# Mutating a minibinder against a DUF5069 protein

The target is a DUF5069 domain-containing protein from Verrucomicrobiota.

Target sequence: MSTTKQFPCEPRTPVGGLLYFGRMLDKIRKHARGELRDEYLPNMGKGMDSRLCNFLHVDYAVLKDFTLAGSSDEQVFEWCAQQGRRLNADDVIIWNDFVSKRGWNDQATPVLEKQKAESGVGHRADLRTFFEFWDVDEGRKP

Starting minibinder: SPETPIEKIMRLSRQIRAALLEGRDADELARELEEALKNAGPEIKKFPKIKKKVRHNIEYAIEKAEAAGGSPATASSIEILRALARKYLSRN

The predicted pose of the binder on its target:
């Protein structure tokens, strides 16, 4: 049995129009299988996961259980709309602009800079957001 | 500003991962990584999260290359990387 730990899927493929949503679910599934790299474990249900669940008015732990019951990304998205707050088009724009820029000149900047240092890229001024940092750290960009 | 020794180690580990996942020879990169680890010496102990990430990158690359049946292009690289991981990247 392979013991190789995996990165989460990239955050920009939308589910229900939302960036990051699919990555949150992928972390849940990979973690349940023992396949998620250790550096992602401390923030499960926190950070962006918490922000997204609060934005959707759903409880992370209940969302996690529904996800692990075998639900697809699209099924979990629709569950969120039924159990919490159904988003209009403007809500989706607001979330996507927020999450894609997270870490740049905001309250999460110190966390981003710490993680950049821990990955040997603290000198990279071009990595201004978590999405940009993950691209390099996870091997999608040099 | 110049790349620090630790930044170089991390960059090389990512390049090795990319090369092996693509089935490409990583011998030169592996030798550069070994030299960088040797030159860093005890300094890597100050960065245990980086050491762990480097180890995970190398182990992942080897496992994927071997699972693909091993190509002639990667066989030497896998041997070099396995040896350097034992010597420089163990858990202790």
């Amino acid at each position: 049995m392979s013991t190789t730990k995996q990165f989460p899927c990239e955050p920009r493929t939308p589910v229900g129009g939302l960036l990051y949503f699919g990555r949150m679910l992928d972390k849940i599934r990979k973690h349940a299988r023992g396949e998620l790299r250790d550096e992602y474990l401390p923030n499960m249900g926190k950070g962006m996961d918490s922000r997204l669940c609060n934005f959707l008015h759903v409880d992370y732990a209940v969302l996690k259980d529904f996800t692990l019951a075998g639900s697809s990304d699209e099924q979990v998205f629709e569950w969120c709309a039924q159990q919490g707050r159904r988003l209009n088009a403007d809500d989706v724009i607001i979330w996507n602009d927020f999450v894609s820029k997270r870490g740049w000149n905001d309250q999460a900047t110190p966390v981003l800079e710490k993680q950049k240092a821990e990955s040997g890229v603290g000198h990279r001024a071009d990595l201004r957001t978590f999405f940009e940092f993950w691209d390099v750290d996870e091997g999608r960009k040099p | 500003s110049p790349e620090t020794p630790i930044e170089k180690i991390m960059r090389l580990s990512r390049q090795i991962r990319a090369a092996l996942l693509e089935g490409r020879d990583a011998d030169e990169l592996a030798r550069e990584l070994e030299e960088a680890l040797k030159n860093a010496g005890p300094e890597i102990k100050k960065f245990p999260k980086i050491k762990k990430k480097v180890r995970h990158n190398i182990e992942y690359a080897i496992e994927k290359a071997e699972a693909a049946g091993g190509s002639p292009a990667t066989a030497s690289s896998i041997e070099i990387l396995r040896a350097l991981a034992r010597k420089y990247l163990s858990r202790n």

All structures and binding outcomes here are computed predictions, with no affinity measurements behind them.

## Step 1: K53R

K53R is predicted to impair binding. The binder's Lys53 hydrogen-bonds to target Ser119 and forms a salt bridge with Asp137, while the arginine variant cannot be placed reliably. The charge is unchanged, so the broader guanidinium group may fit poorly between these partners. Lysine stays.

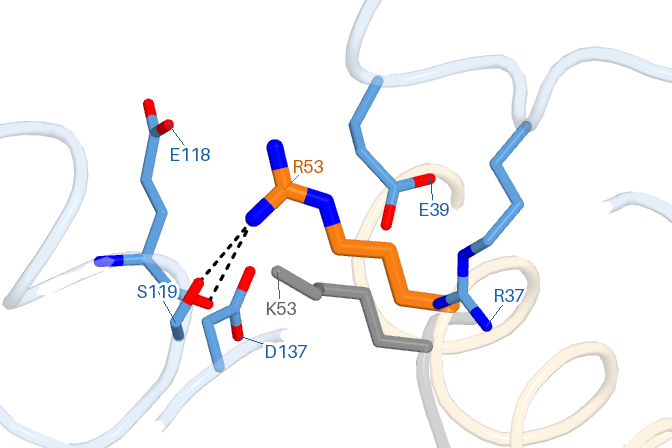
K53R near target Ser119 and Asp137, with the old side chain in gray, the new one in orange and target residues in blue. Only one of the repeated predictions is pictured each time, with dashes for its possible hydrogen bonds; the discussion ignores those that don't recur across predictions.

## Step 2: M10L+K49N+I50M+K53Q

Predicted affinity falls sharply with M10L+K49N+I50M+K53Q. In the parent sequence, Met10 rests against target Ser119 and Gly120, Ile50 touches Glu118, and Lys49 and Lys53 pair with Glu118 and Asp137, respectively. The variant has no dependable binding mode and is dropped. Neutralizing the lysines is a plausible cause, though the hydrophobic swaps could also contribute.

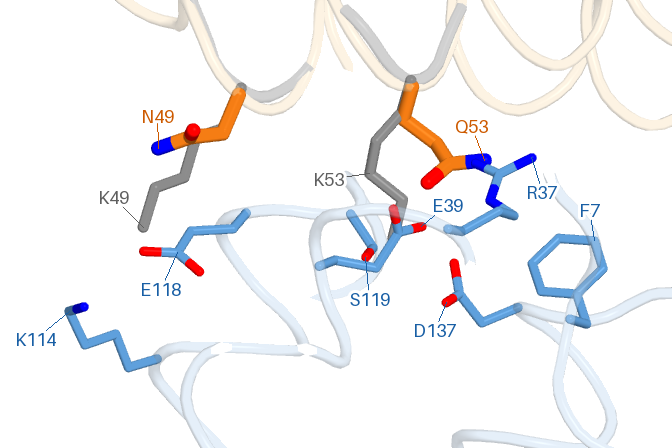
K49N and K53Q, overlaid on the parent's pose, near target Glu118, Ser119 and Asp137.

## Step 3: E7Y+I50L+K52G+E63D

E7Y+I50L+K52G+E63D is predicted to impair binding severely, leaving the complex uncertain. The parent's Glu7 hydrogen-bonds to target His123, Ile50 meets Glu118, Lys52 pairs with Asp38, and Glu63 hydrogen-bonds to Thr4. Glycine cannot make a salt bridge and tends to loosen helices, but no single mutation can be blamed. None is kept.

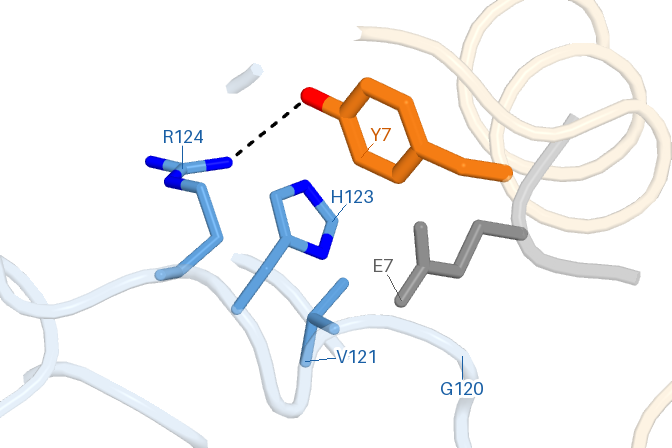
E7Y beside target Gly120 and His123.

## Step 4: N57R

With N57R, predicted affinity drops steeply. The binder's Asn57 hydrogen-bonds to target Arg37, and the variant yields no trustworthy pose. A longer, positive side chain probably crowds or repels that arginine, so asparagine remains.

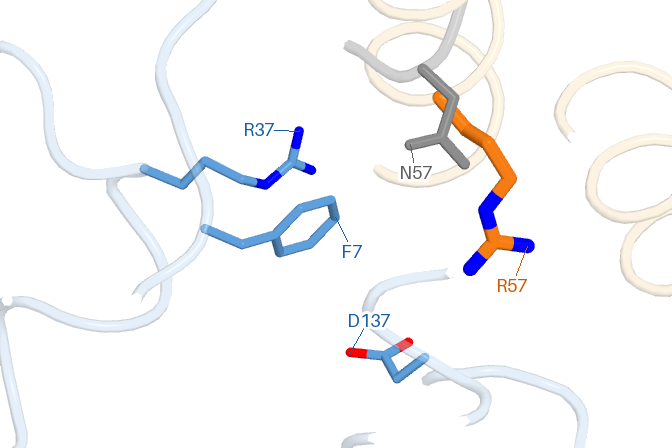
N57R near target Phe7, Arg37 and Asp137.

## Step 5: E7R+I50V+K52R+H56Q

Predicted affinity rises with E7R+I50V+K52R+H56Q, which becomes the parent sequence. The clearest change is at binder position 56. Histidine only grazes target Arg37 and Asp38, whereas glutamine lies against both, reaches Lys5 and hydrogen-bonds to the backbone and side chain of Asp38. Its flexible, neutral amide seems suited to this patch of mixed charge.

The binder's Arg7 preserves the contacts with target Gly120 and His123, Arg52 keeps the Asp38 salt bridge, and the smaller Val50 only brushes Glu118. Elsewhere, binder Lys53 gains contact with target Glu39 and a backbone hydrogen bond to Arg37. Binder Arg14 trades contact with target Val136 for a hydrogen bond to the Ser119 backbone, while binder Glu63 loses its bond to the Thr4 backbone. The credit belongs to the mutations as a group.

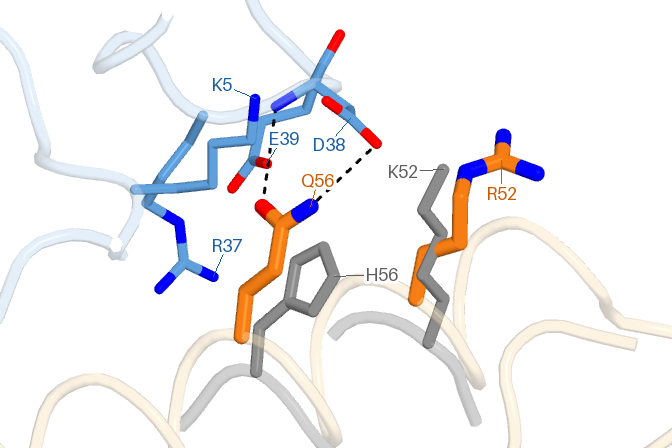
H56Q and K52R with target Lys5, Arg37, Asp38 and Glu39.

## Step 6: E59H

E59H is predicted to impair binding greatly and is discarded. The binder's Glu59 hardly reaches target Thr4, and histidine finds no lasting partner. Binder Arg52 gains packing against target Asp38, but the hydrogen bonds from the Lys53 backbone to target Arg37 and from Gln56 to the Asp38 backbone disappear. Histidine may therefore act indirectly, by unsettling its neighbors.

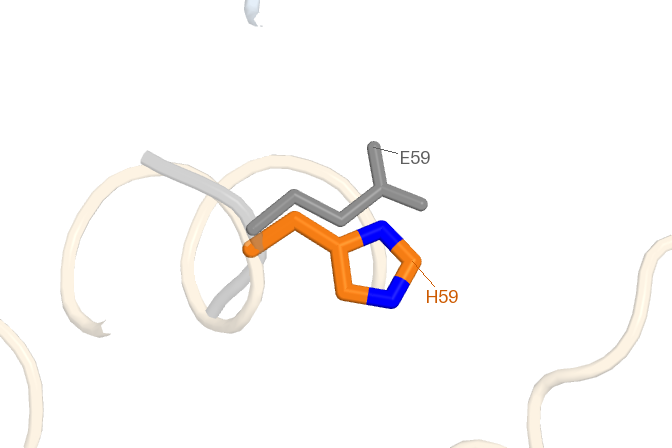
E59H, with no target residue near enough to draw.

## Step 7: K53R

In the current parent sequence, K53R makes predicted affinity fall sharply. Binder Lys53 now forms salt bridges with both target Glu39 and Asp137 while hydrogen-bonding to Ser119. Arginine again leaves the pose unresolved, suggesting that shape matters here as well as charge. Lysine is retained.

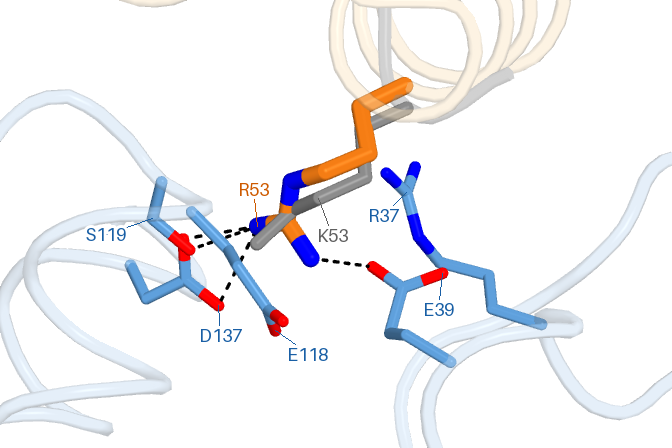
K53R among target Glu39, Ser119 and Asp137.

## Step 8: R52K+K53L+N57Q+E63Q

A large fall in predicted affinity follows R52K+K53L+N57Q+E63Q, and the set is rejected. The parent uses these positions to engage target Asp38, the Glu39/Ser119/Asp137 cluster, Arg37 and Thr4, respectively; the variant gives no credible complex. Leucine can replace none of Lys53's polar side-chain interactions, making it a likely contributor, although its effect is not isolated.

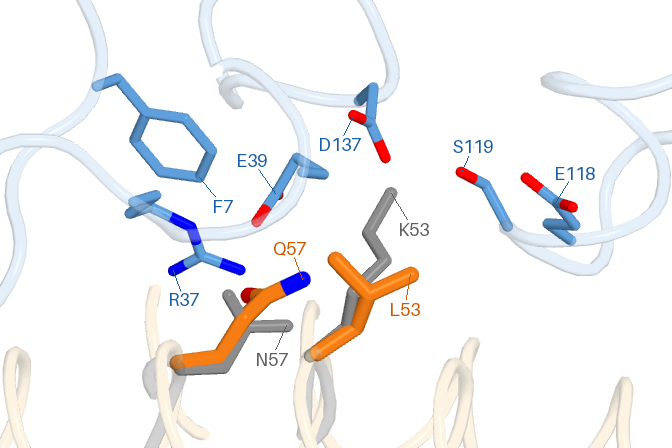
K53L and N57Q, superimposed on the parent's pose, near target Arg37, Glu39 and Asp137.

## Step 9: E59T

E59T leaves predicted affinity about the same, and the parent sequence stands. Threonine gives up the binder's faint contact with target Thr4, while binder Arg52 settles against Asp38. Glutamate thus seems dispensable here, which suggests that step 6 reflects something particular to histidine.

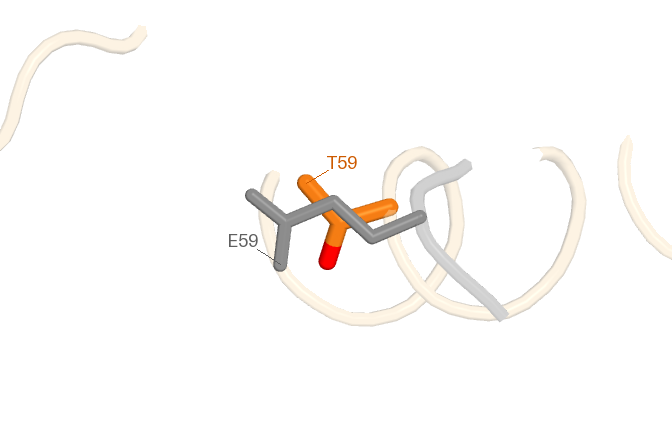
E59T, with no target residue within drawing range.

## Step 10: N57R

N57R is again predicted to impair binding heavily. Binder Asn57 still hydrogen-bonds to target Arg37 in the parent, and the variant still has no reliable placement. The step 5 mutations do not appear to make room for arginine, so Asn57 stays.

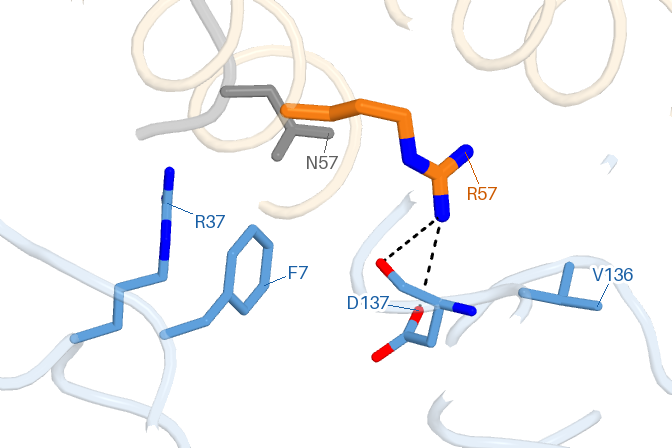
N57R with target Phe7, Arg37, Val136 and Asp137.

## Step 11: R91E

R91E is predicted to improve binding and joins the parent sequence. Arg91, in a loop at the binder's C-terminal end, just skims target Ser2, and glutamate makes no persistent contact. The contacts do not explain the gain, though altered overall charge could play a part.

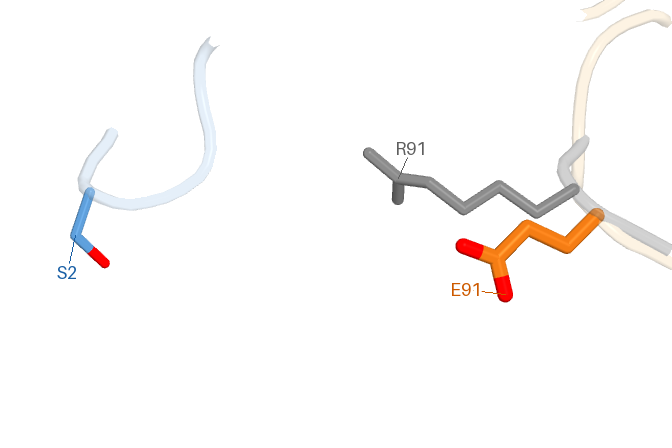
R91E near target Ser2.

## Step 12: M10L+K53D+E63L+E66R

Predicted affinity plunges with M10L+K53D+E63L+E66R, and no convincing pose remains. In the parent, Met10 covers target Ser119 and Gly120, Glu63 touches Thr4 and hydrogen-bonds to Gln6, and Glu66 has no regular partner. K53D would put a negative charge where lysine pairs with target Glu39 and Asp137. Repulsion is a reasonable guess, but the other mutations may share the blame, and all are dropped.

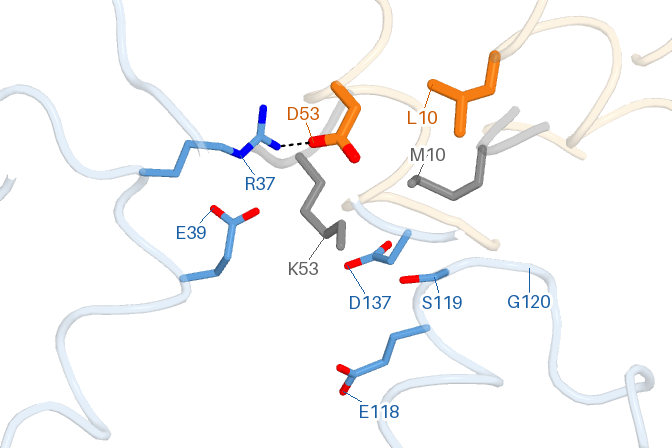
K53D and M10L near target Glu39, Ser119, Gly120 and Asp137.

## Step 13: Y60F

Y60F has little effect on predicted affinity. The binder's Tyr60 lies against target Thr4 and Gln6, whereas phenylalanine contacts Gln6 and Phe7. Either ring appears to serve, so the hydroxyl probably adds little. The parent keeps tyrosine.

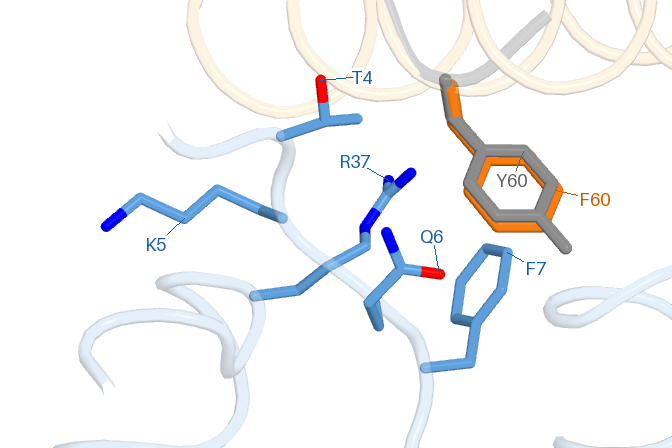
Y60F alongside target Thr4, Gln6 and Phe7.

## Step 14: F47L

With F47L, predicted affinity rises, and the mutation is carried forward. Neither residue at this binder loop position touches the target consistently. However, binder Gln56 packs more against target Arg37, and binder Lys53 trades packing on Glu39 for packing on Ser119, also coming near the positive Arg37. The smaller leucine may let the adjoining helix seat differently, though that link is uncertain.

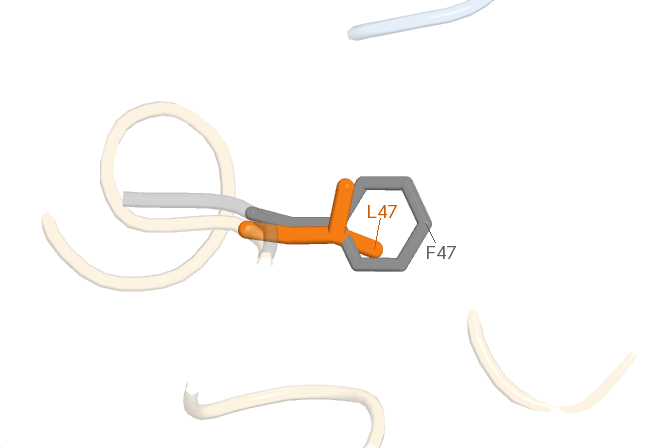
F47L, with no target residue close enough to show.

## Step 15: Q56D

Q56D is predicted to impair binding substantially. The binder's Gln56 contacts target Lys5 and hydrogen-bonds to Arg37 and Asp38, but aspartate retains only a glancing contact with Arg37. The salt bridge from binder Arg52 to target Asp38 also goes. Aspartate is probably too short, and its charge unwelcome near Asp38, so glutamine stays.

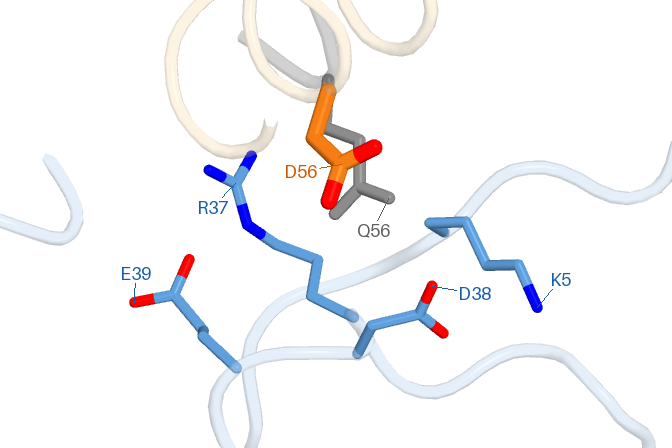
Q56D beside target Lys5, Arg37 and Asp38.

## Step 16: K46D+R52E+Q56E+A68S

For K46D+R52E+Q56E+A68S, predicted affinity falls a long way. Binder positions 46 and 68 make no sustained target contact before or after. Glu52 replaces the salt bridge to target Asp38 with a like-charge encounter. Glu56 still reaches target Arg37 and hydrogen-bonds to the backbones of Asp38 and Glu39, but sits near their negative side chains. Repulsion probably outweighs those bonds, though the mutations are not separated here. The set is not adopted.

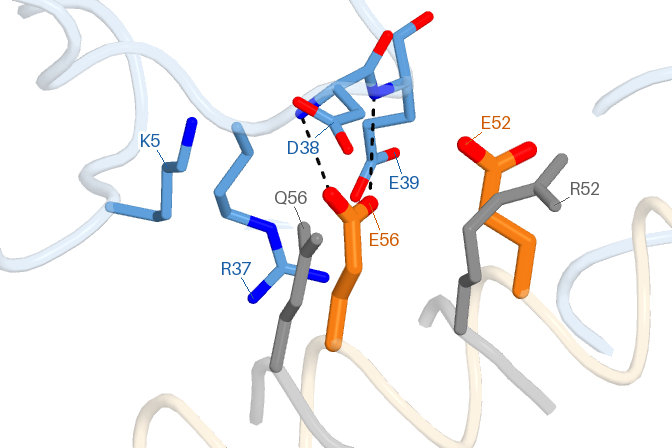
Q56E and R52E near target Arg37, Asp38 and Glu39.

## What the predictions favor

The best design is the parent sequence from step 14, carrying E7R+F47L+I50V+K52R+H56Q+R91E. It is predicted to bind far better than the starting design, and its interface is modelled with confidence.

Final sequence: SPETPIRKIMRLSRQIRAALLEGRDADELARELEEALKNAGPEIKKLPKVKRKVRQNIEYAIEKAEAAGGSPATASSIEILRALARKYLSEN

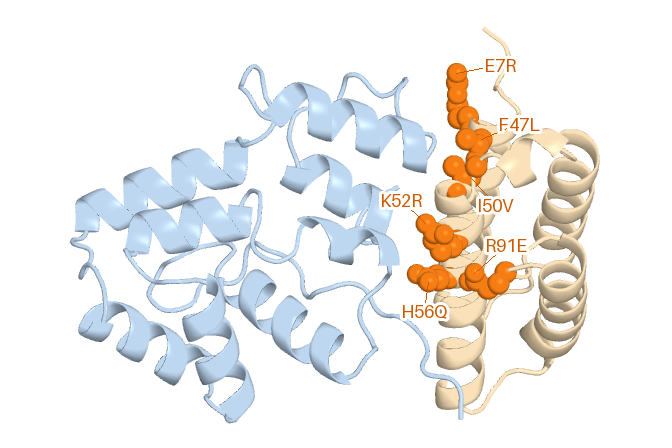
The final complex, with the target in pale blue, the binder in pale orange and side chains that differ from the start as orange spheres.

Much of the interface runs along the binder's fourth helix, where the predictions favor positive side chains facing the target's acids: Lys49 at Glu118, Arg52 at Asp38, and Lys53 between Glu39, Ser119 and Asp137. Neutral amides suit positions 56 and 57, with Gln56 bonding to target Asp38 and Asn57 to Arg37. Position 60 accepts tyrosine or phenylalanine against the target's N-terminal segment, where binder Glu63 hydrogen-bonds to Thr4.

On the binder's first helix, Arg7 and Met10 cover the target surface around Gly120, while Arg14 and Arg17 bond to the backbones of Ser119 and Asp137. None of these is tested alone. Away from direct contact, the predictions prefer Leu47 and Glu91, for less clear reasons.

The substitutions to avoid on single-mutation evidence are arginine at binder position 53 or 57, aspartate at 56 and histidine at 59. The combined mutations also argue against removing Lys53's charge or placing acidic side chains opposite target Asp38 and Glu39.